User: A phenylalanine sits in a loop at the edge of this site, beside a helix and a strand. The target is an Activator of Hsp90 ATPase homologue 1/2-like C-terminal domain-containing protein.

Its sequence: MPDGSRVLVALRVNVTAERAFTTFTEQIGRWWRPNPLFQFVPNSVGTLEFWPGPRGCLIERYDDGTVFQIGDVRVWEPPSRLVVGWRQEGFPPDADTELHVRFDQIDGNPVQTRVTVEHYGWDRIPPENAVRHSFPLDVFSLRFAQWWKRQLAEFGNVV

The starting 69-residue minibinder: LRVYATIDGLDPEEVREQIRFYRKALKYLQRLLASGKASEFGEANVKEFAADSRKQIREFEEFLRRKAQ

Folding the sequences together gives this model.
Amino acid sequence: MPDGSRVLVALRVNVTAERAFTTFTEQIGRWWRPNPLFQFVPNSVGTLEFWPGPRGCLIERYDDGTVFQIGDVRVWEPPSRLVVGWRQEGFPPDADTELHVRFDQIDGNPVQTRVTVEHYGWDRIPPENAVRHSFPLDVFSLRFAQWWKRQLAEFGNVV
Amino acid sequence: LRVYATIDGLDPEEVREQIRFYRKALKYLQRLLASGKASEFGEANVKEFAADSRKQIREFEEFLRRKAQ
């Protein structure tokens, strides 16, 4: 059995896949809500921003103008698919997690899009890393899934 | 390990598995609260996590009830 972990959250929104992709990427700073439990850099709160395209990245920008690179874009296939690496400060040097987002349009009246977030790789991050809070993997993964659910709800409010 | 926080796209067997995971996590969180160790994680954060988990279980149970009809 693979021992890898996956967190999965999905939401249907009443927009096209193109609108959902654009809102998810270009407007992430409008809907992303920082959480003290899942800070990318300890004791720092910034605004998330995609630098778009297949050579782009996801970053957190701070008030002093500095940035933390969360990860590189690995797949950029608008309007249907996005894959980005996802690290936080203190991860082991060659470890990261990976965020996969799919936008599956469901034709109808109204048109809908199912936005599915899958976050892989938390099993590779030691529990003693600050973002893991020493929780067992299964407990951490459930907490992180609920946090993504809250983020997608905010996304749905602005789409 | 597959952990879900939404129902869309799951079949009943997957939902039952998720309920088991959330109930296990609730037991762990209840022990942290009872032992006084929740302060190491932020007691408010542990309580919020427990509340969110109960809500998720209720949503999953409602799904199973609708599918049984």
């Amino acid at each position: 059995m693979p021992d890898g972990s996956r967190v999965l959250v999905a939401l249907r929104v009443n927009v096209t896949a193109e609108r959902a992709f654009t809102t998810f990427t270009e407007q992430i700073g409008r809907w992303w809500r920082p959480n003290p439990l899942f800070q990318f850099v300890p004791n720092s709160v910034g605004t998330l921003e995609f630098w778009p395209g297949p050579r782009g990245c996801l970053i957190e920008r701070y008030d002093d103008g500095t940035v933390f690179q969360i990860g590189d874009v690995r797949v950029w296939e608008p309007p249907s698919r996005l894959v980005v690496g996802w690290r936080q400060e203190g991860f082991p040097p060659d470890a990261d997690t990976e965020l996969h987002v799919r936008f599956d349009q469901i034709d109808g009246n109204p048109v809908q899009t199912r936005v599915t977030v899958e976050h892989y790789g938390w099993d590779r991050i030691p529990p003693e890393n600050a973002v893991r809070h020493s929780f067992p993997l299964d407990v951490f993964s459930l907490r992180f899934a609920q946090w993504w659910k809250r983020q997608l709800a905010e996304f749905g409010n602005v789409v | 390990l597959r952990v879900y926080a939404t129902i869309d796209g799951l079949d009943p067997e997957e939902v039952r598995e998720q309920i088991r995971f959330y109930r296990k996590a609730l037991k762990y969180l209840q022990r942290l609260l009872a032992s006084g160790k929740a302060s190491e994680f932020g007691e408010a954060n542990v309580k919020e996590f427990a509340a969110d988990s109960r809500k998720q279980i209720r949503e999953f149970e409602e799904f199973l009830r609708r599918k049984a009809q």

Each step mutates the template, meaning the best binder so far.

Model: All structures and binding outcomes here are computed, not measured.

User: Binder strand residue V3 makes backbone hydrogen bonds with target R6 and L8 and touches S141 and L142. Does V3L alter binding, as my colleague thinks?

Model: Yes, predicted binding weakens, so the template stays. Leucine keeps those contacts, though small ones vanish elsewhere. Valine's branched shape may suit the strand better.

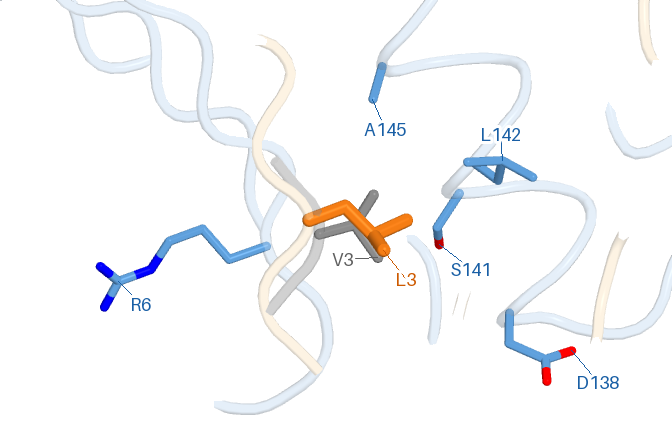
V3L near target R6, S141 and L142, with the old side chain gray, the new orange and target residues blue. Here and below, any dashes link polar atoms that lie close in one sampled model; the text counts only contacts that most of the models share.

User: Binder loop residue D8 forms salt bridges with target R12 and R114. What's the verdict on D8P?

Model: No real predicted change. Proline gives up both bridges and touches target L8, suggesting the bridges add little overall.

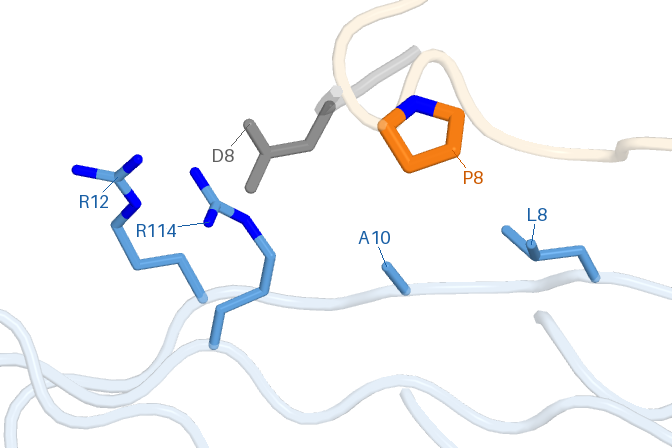
D8P with target L8, R12 and R114.

User: Binder loop residue A5 pairs with target L8's backbone and touches A145 and K149. Does A5P bind more tightly or more loosely?

Model: Neither, in the prediction. Proline lacks an amide hydrogen and loses the pairing, resting against target V9 and K149. Contacts gained elsewhere may compensate.

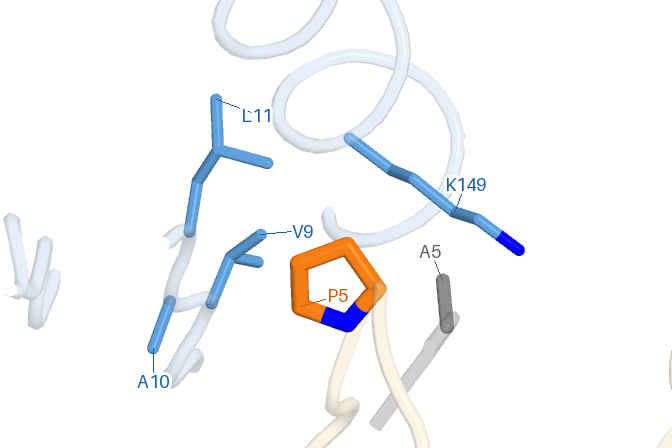
A5P near target V9 and K149, with the old binder overlaid on the new pose.

User: E48, in binder helix 3, forms a salt bridge with target R150. Is it true that E48Q affects binding?

Model: No, modelled binding is comparable. Glutamine only grazes target R143 and R150, so this bridge seems dispensable.

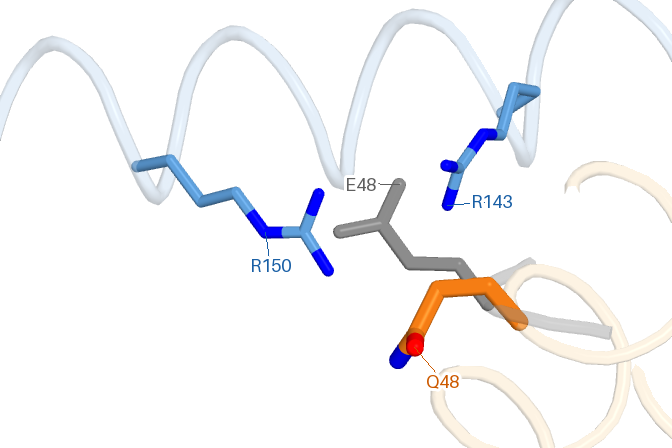
E48Q with target R143 and R150.

User: Binder strand residue Y4 hydrogen-bonds to target R6 and lies against L8. How does Y4F fare?

Model: Predicted binding hardly changes. The ring still meets target L8, so the hydroxyl probably contributes little.

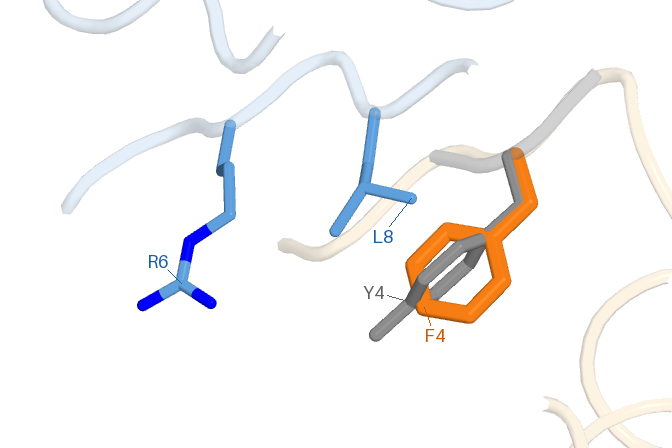
Y4F with target R6 and L8.

User: D52, in binder helix 3, touches target Q146 and bridges to R150. Does D52Q tighten or loosen binding?

Model: It is expected to bind about as well. Glutamine keeps only the Q146 contact. Binder E48 still pairs with R150, perhaps cushioning the loss.

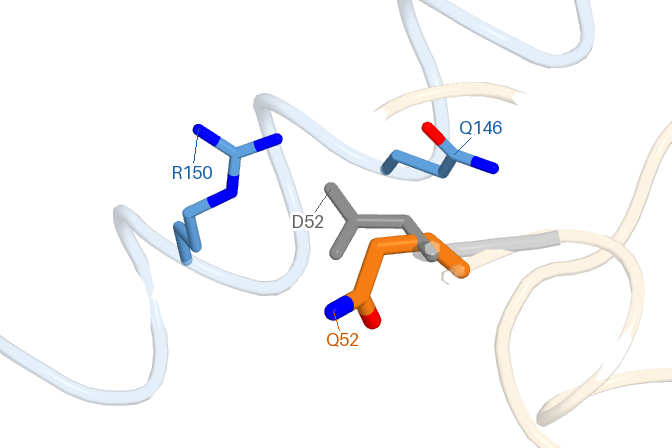
D52Q with target Q146 and R150.

User: Y28, in binder helix 1, lies against target F135, P136 and V139. My colleague thinks Y28V makes a difference. Does it?

Model: Yes, computed binding is weaker. Valine reaches only V139, apparently too short to cover the target loop. The starting design remains the template.

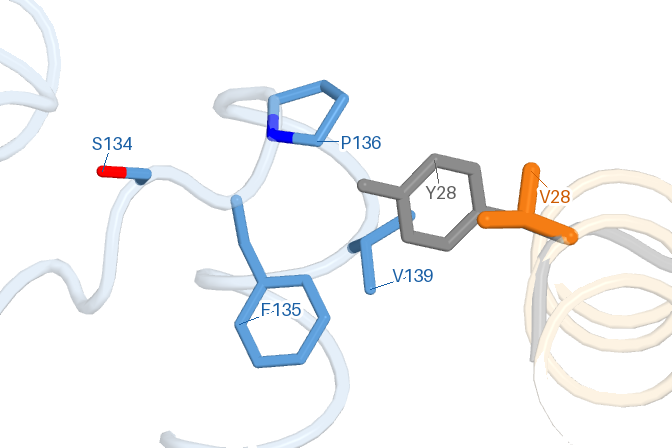
Y28V with target F135, P136 and V139.

User: F49, in binder helix 3, touches target V139, L142, R143 and Q146. What's the verdict on F49E?

Model: Favorable: predicted binding is stronger, and this becomes the template. Glutamate forms a salt bridge with R143, while binder A5, A25 and L32 gain contacts with target V9, L142 and F135, respectively. Charge pairing and a closer fit may both help.

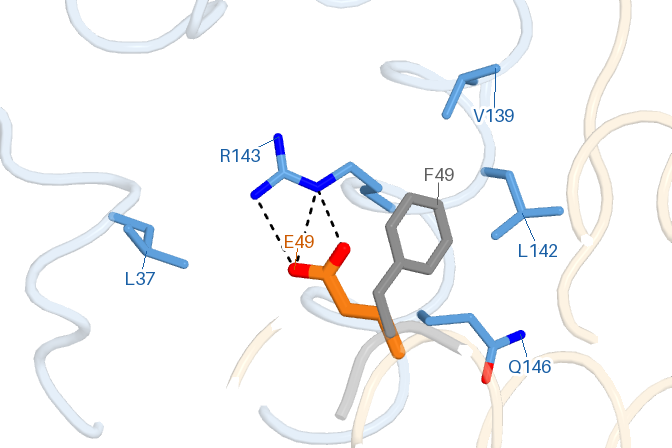
F49E with target V139, L142 and R143.

User: F21, in binder helix 1, now touches target D138 and L142. Is binding tighter or looser with F21L?

Model: Tighter, by prediction, so the mutation is kept. Leucine merely brushes L142, and the contacts don't explain the gain.

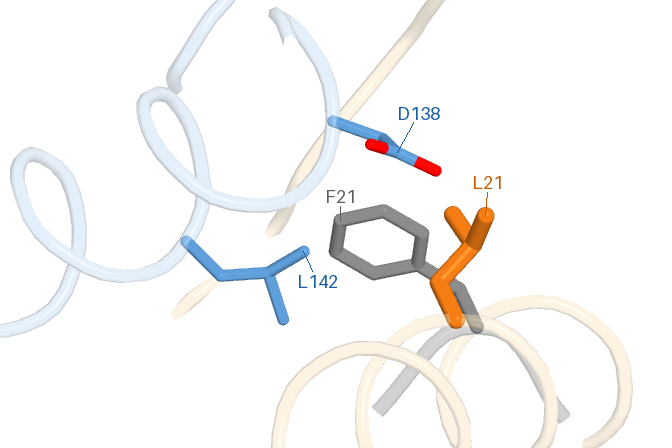
F21L with target D138 and L142.

User: Binder E49 pairs with target R143. Is it true that the reversal, E49F, shifts binding in this template?

Model: Yes, modelled binding weakens, so glutamate stays. The ring touches target F135, V139, L142, R143 and Q146, but the bridge disappears and binder A25 loses V139 and L142. The extra packing apparently cannot repay those losses.

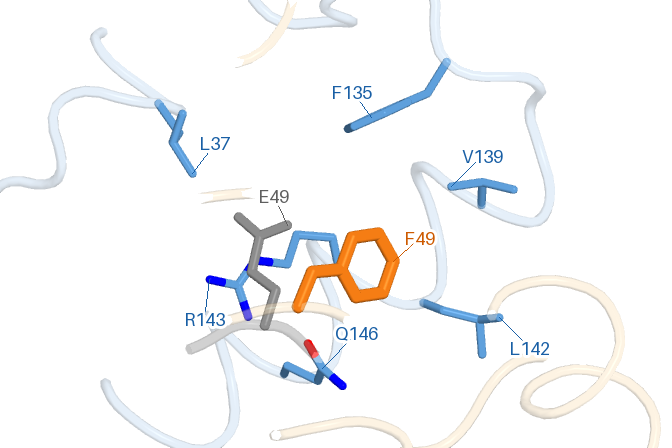
E49F with target F135, V139, L142 and R143.

User: K27, in binder helix 1, has no lasting target contact. What's the verdict on K27P?

Model: Unfavorable: predicted binding is far weaker. Proline makes no lasting contact either, but binder F41 loses target F135, and binder D8 loses its backbone hydrogen bond to target R114. Proline probably distorts the helix.

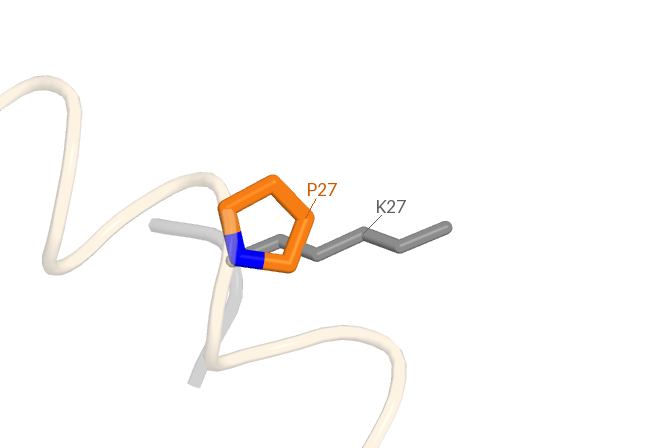
K27P, with the old binder overlaid on the new pose.

User: E43, in binder helix 3, also lacks a regular target partner. Does E43R bind more tightly or more loosely?

Model: Far more loosely, in the prediction. Arginine finds no partner, and the same F135 and R114 contacts vanish, although binder L29 gains F135. Reversing the charge may disturb the binder's own helix arrangement, but the contacts leave this uncertain.

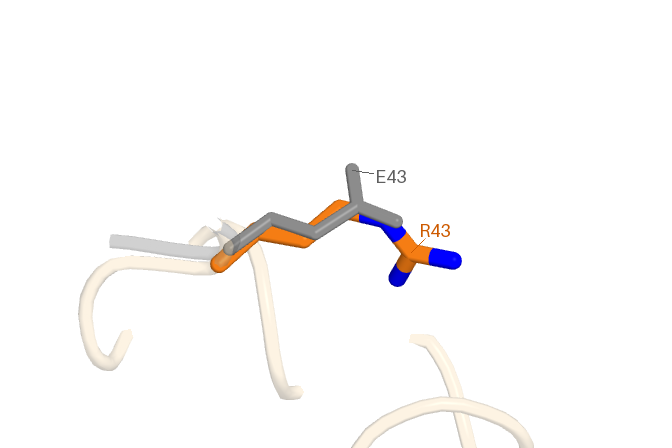
E43R, with the old binder overlaid on the new pose.

User: K24, in binder helix 1, forms a salt bridge with target D138. Does K24N change binding, as my colleague suspects?

Model: No, computed binding is comparable. Asparagine loses the bridge, which may be too exposed to water to contribute much.

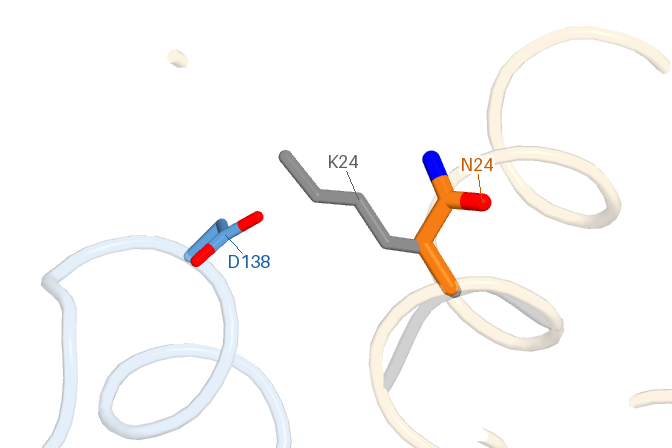
K24N with target D138.

User: F41, in binder helix 2, rests against target H133 and F135. How does F41V fare?

Model: Predicted binding strengthens, and the mutation joins the template. Valine keeps both contacts and adds target L37, while binder L29 reaches F135. The smaller side chain may let the helices settle around this loop.

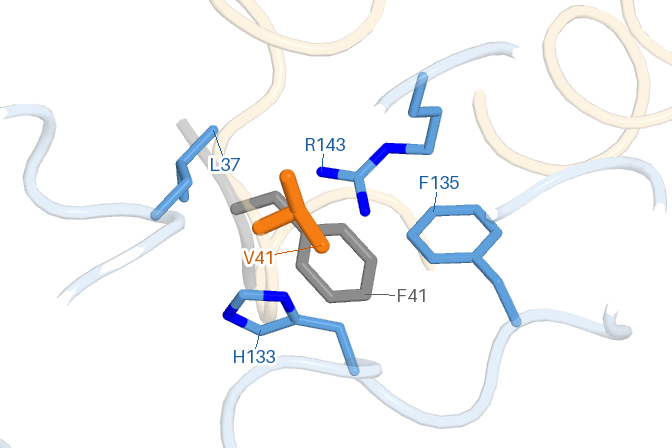
F41V with target L37, H133 and F135.

User: E59, in binder helix 3, pairs with target K149. Does E59V tighten or loosen binding?

Model: It loosens modelled binding and is dropped. Valine holds no target contact. The lost salt bridge and valine's low helix preference could both matter.

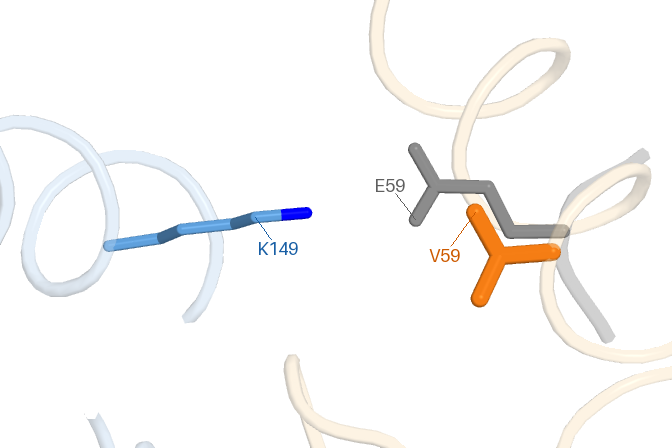
E59V with target K149.

User: Binder Y28 still covers target F135, P136 and V139. Is it true that Y28Q alters binding?

Model: Yes, predicted binding is far weaker. Glutamine keeps only V139, and binder Y22 and V41 lose packing against target Q146 and L37, respectively. As with valine here, the missing ring is the likely cause.

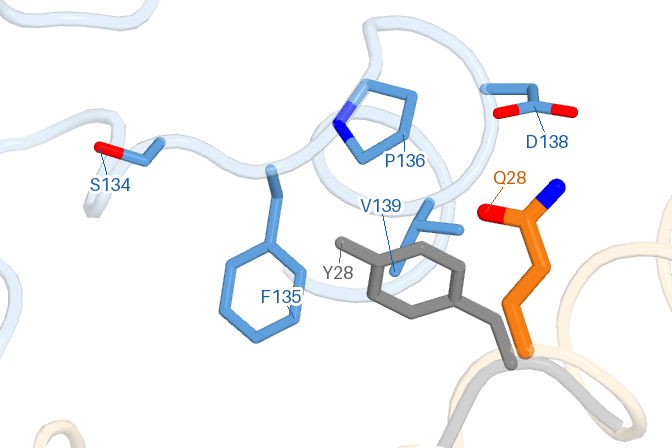
Y28Q with target F135, P136 and V139.

User: L1, at the binder's tip, pairs with target R6's backbone and touches L137 and D138. What's the verdict on L1I?

Model: No real predicted change, so leucine stays. Isoleucine keeps those contacts and adds target S5, suggesting either shape fits.

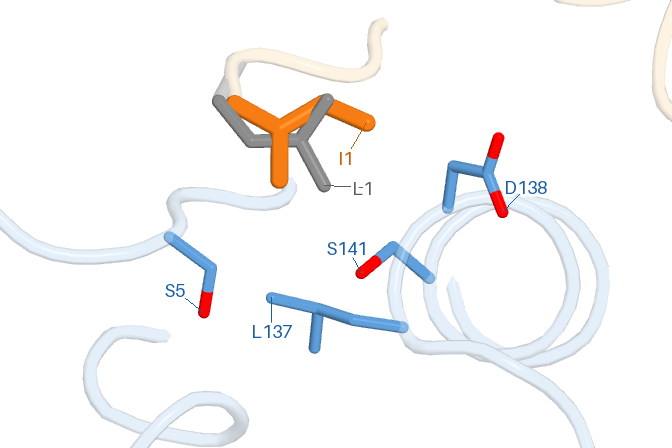
L1I with target S5, L137 and D138.

User: Which design is best overall?

Model: The one carrying F21L, F41V and F49E, which is predicted to bind far better than the start, with a confidently modelled interface.

Its sequence: LRVYATIDGLDPEEVREQIRLYRKALKYLQRLLASGKASEVGEANVKEEAADSRKQIREFEEFLRRKAQ

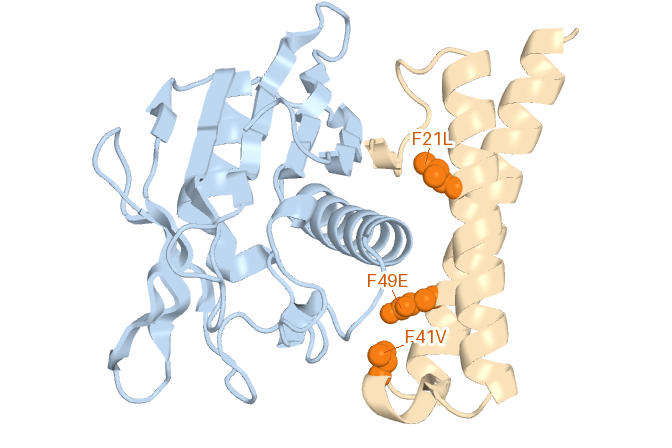
The final complex, with the target pale blue, the binder pale orange and side chains that differ from the start as orange spheres.

User: What does this target want from a binder?

Model: The predictions favor a binder strand paired with target R6 and L8, with valine over leucine at binder position 3. Around target F135, they favor an aromatic ring at binder position 28 and a compact hydrophobic residue at 41, supported by binder L29 and L32. Along the target helix, they prefer leucine to phenylalanine at binder position 21, and glutamates at 49 and 59 facing target R143 and K149.

The salt bridges from binder positions 8, 24, 48 and 52 each appear dispensable, at least singly. The changes to avoid are removing the ring at 28, restoring phenylalanine at 49, putting proline within helix 1, and placing arginine at 43, even though that position has no steady hold on the target.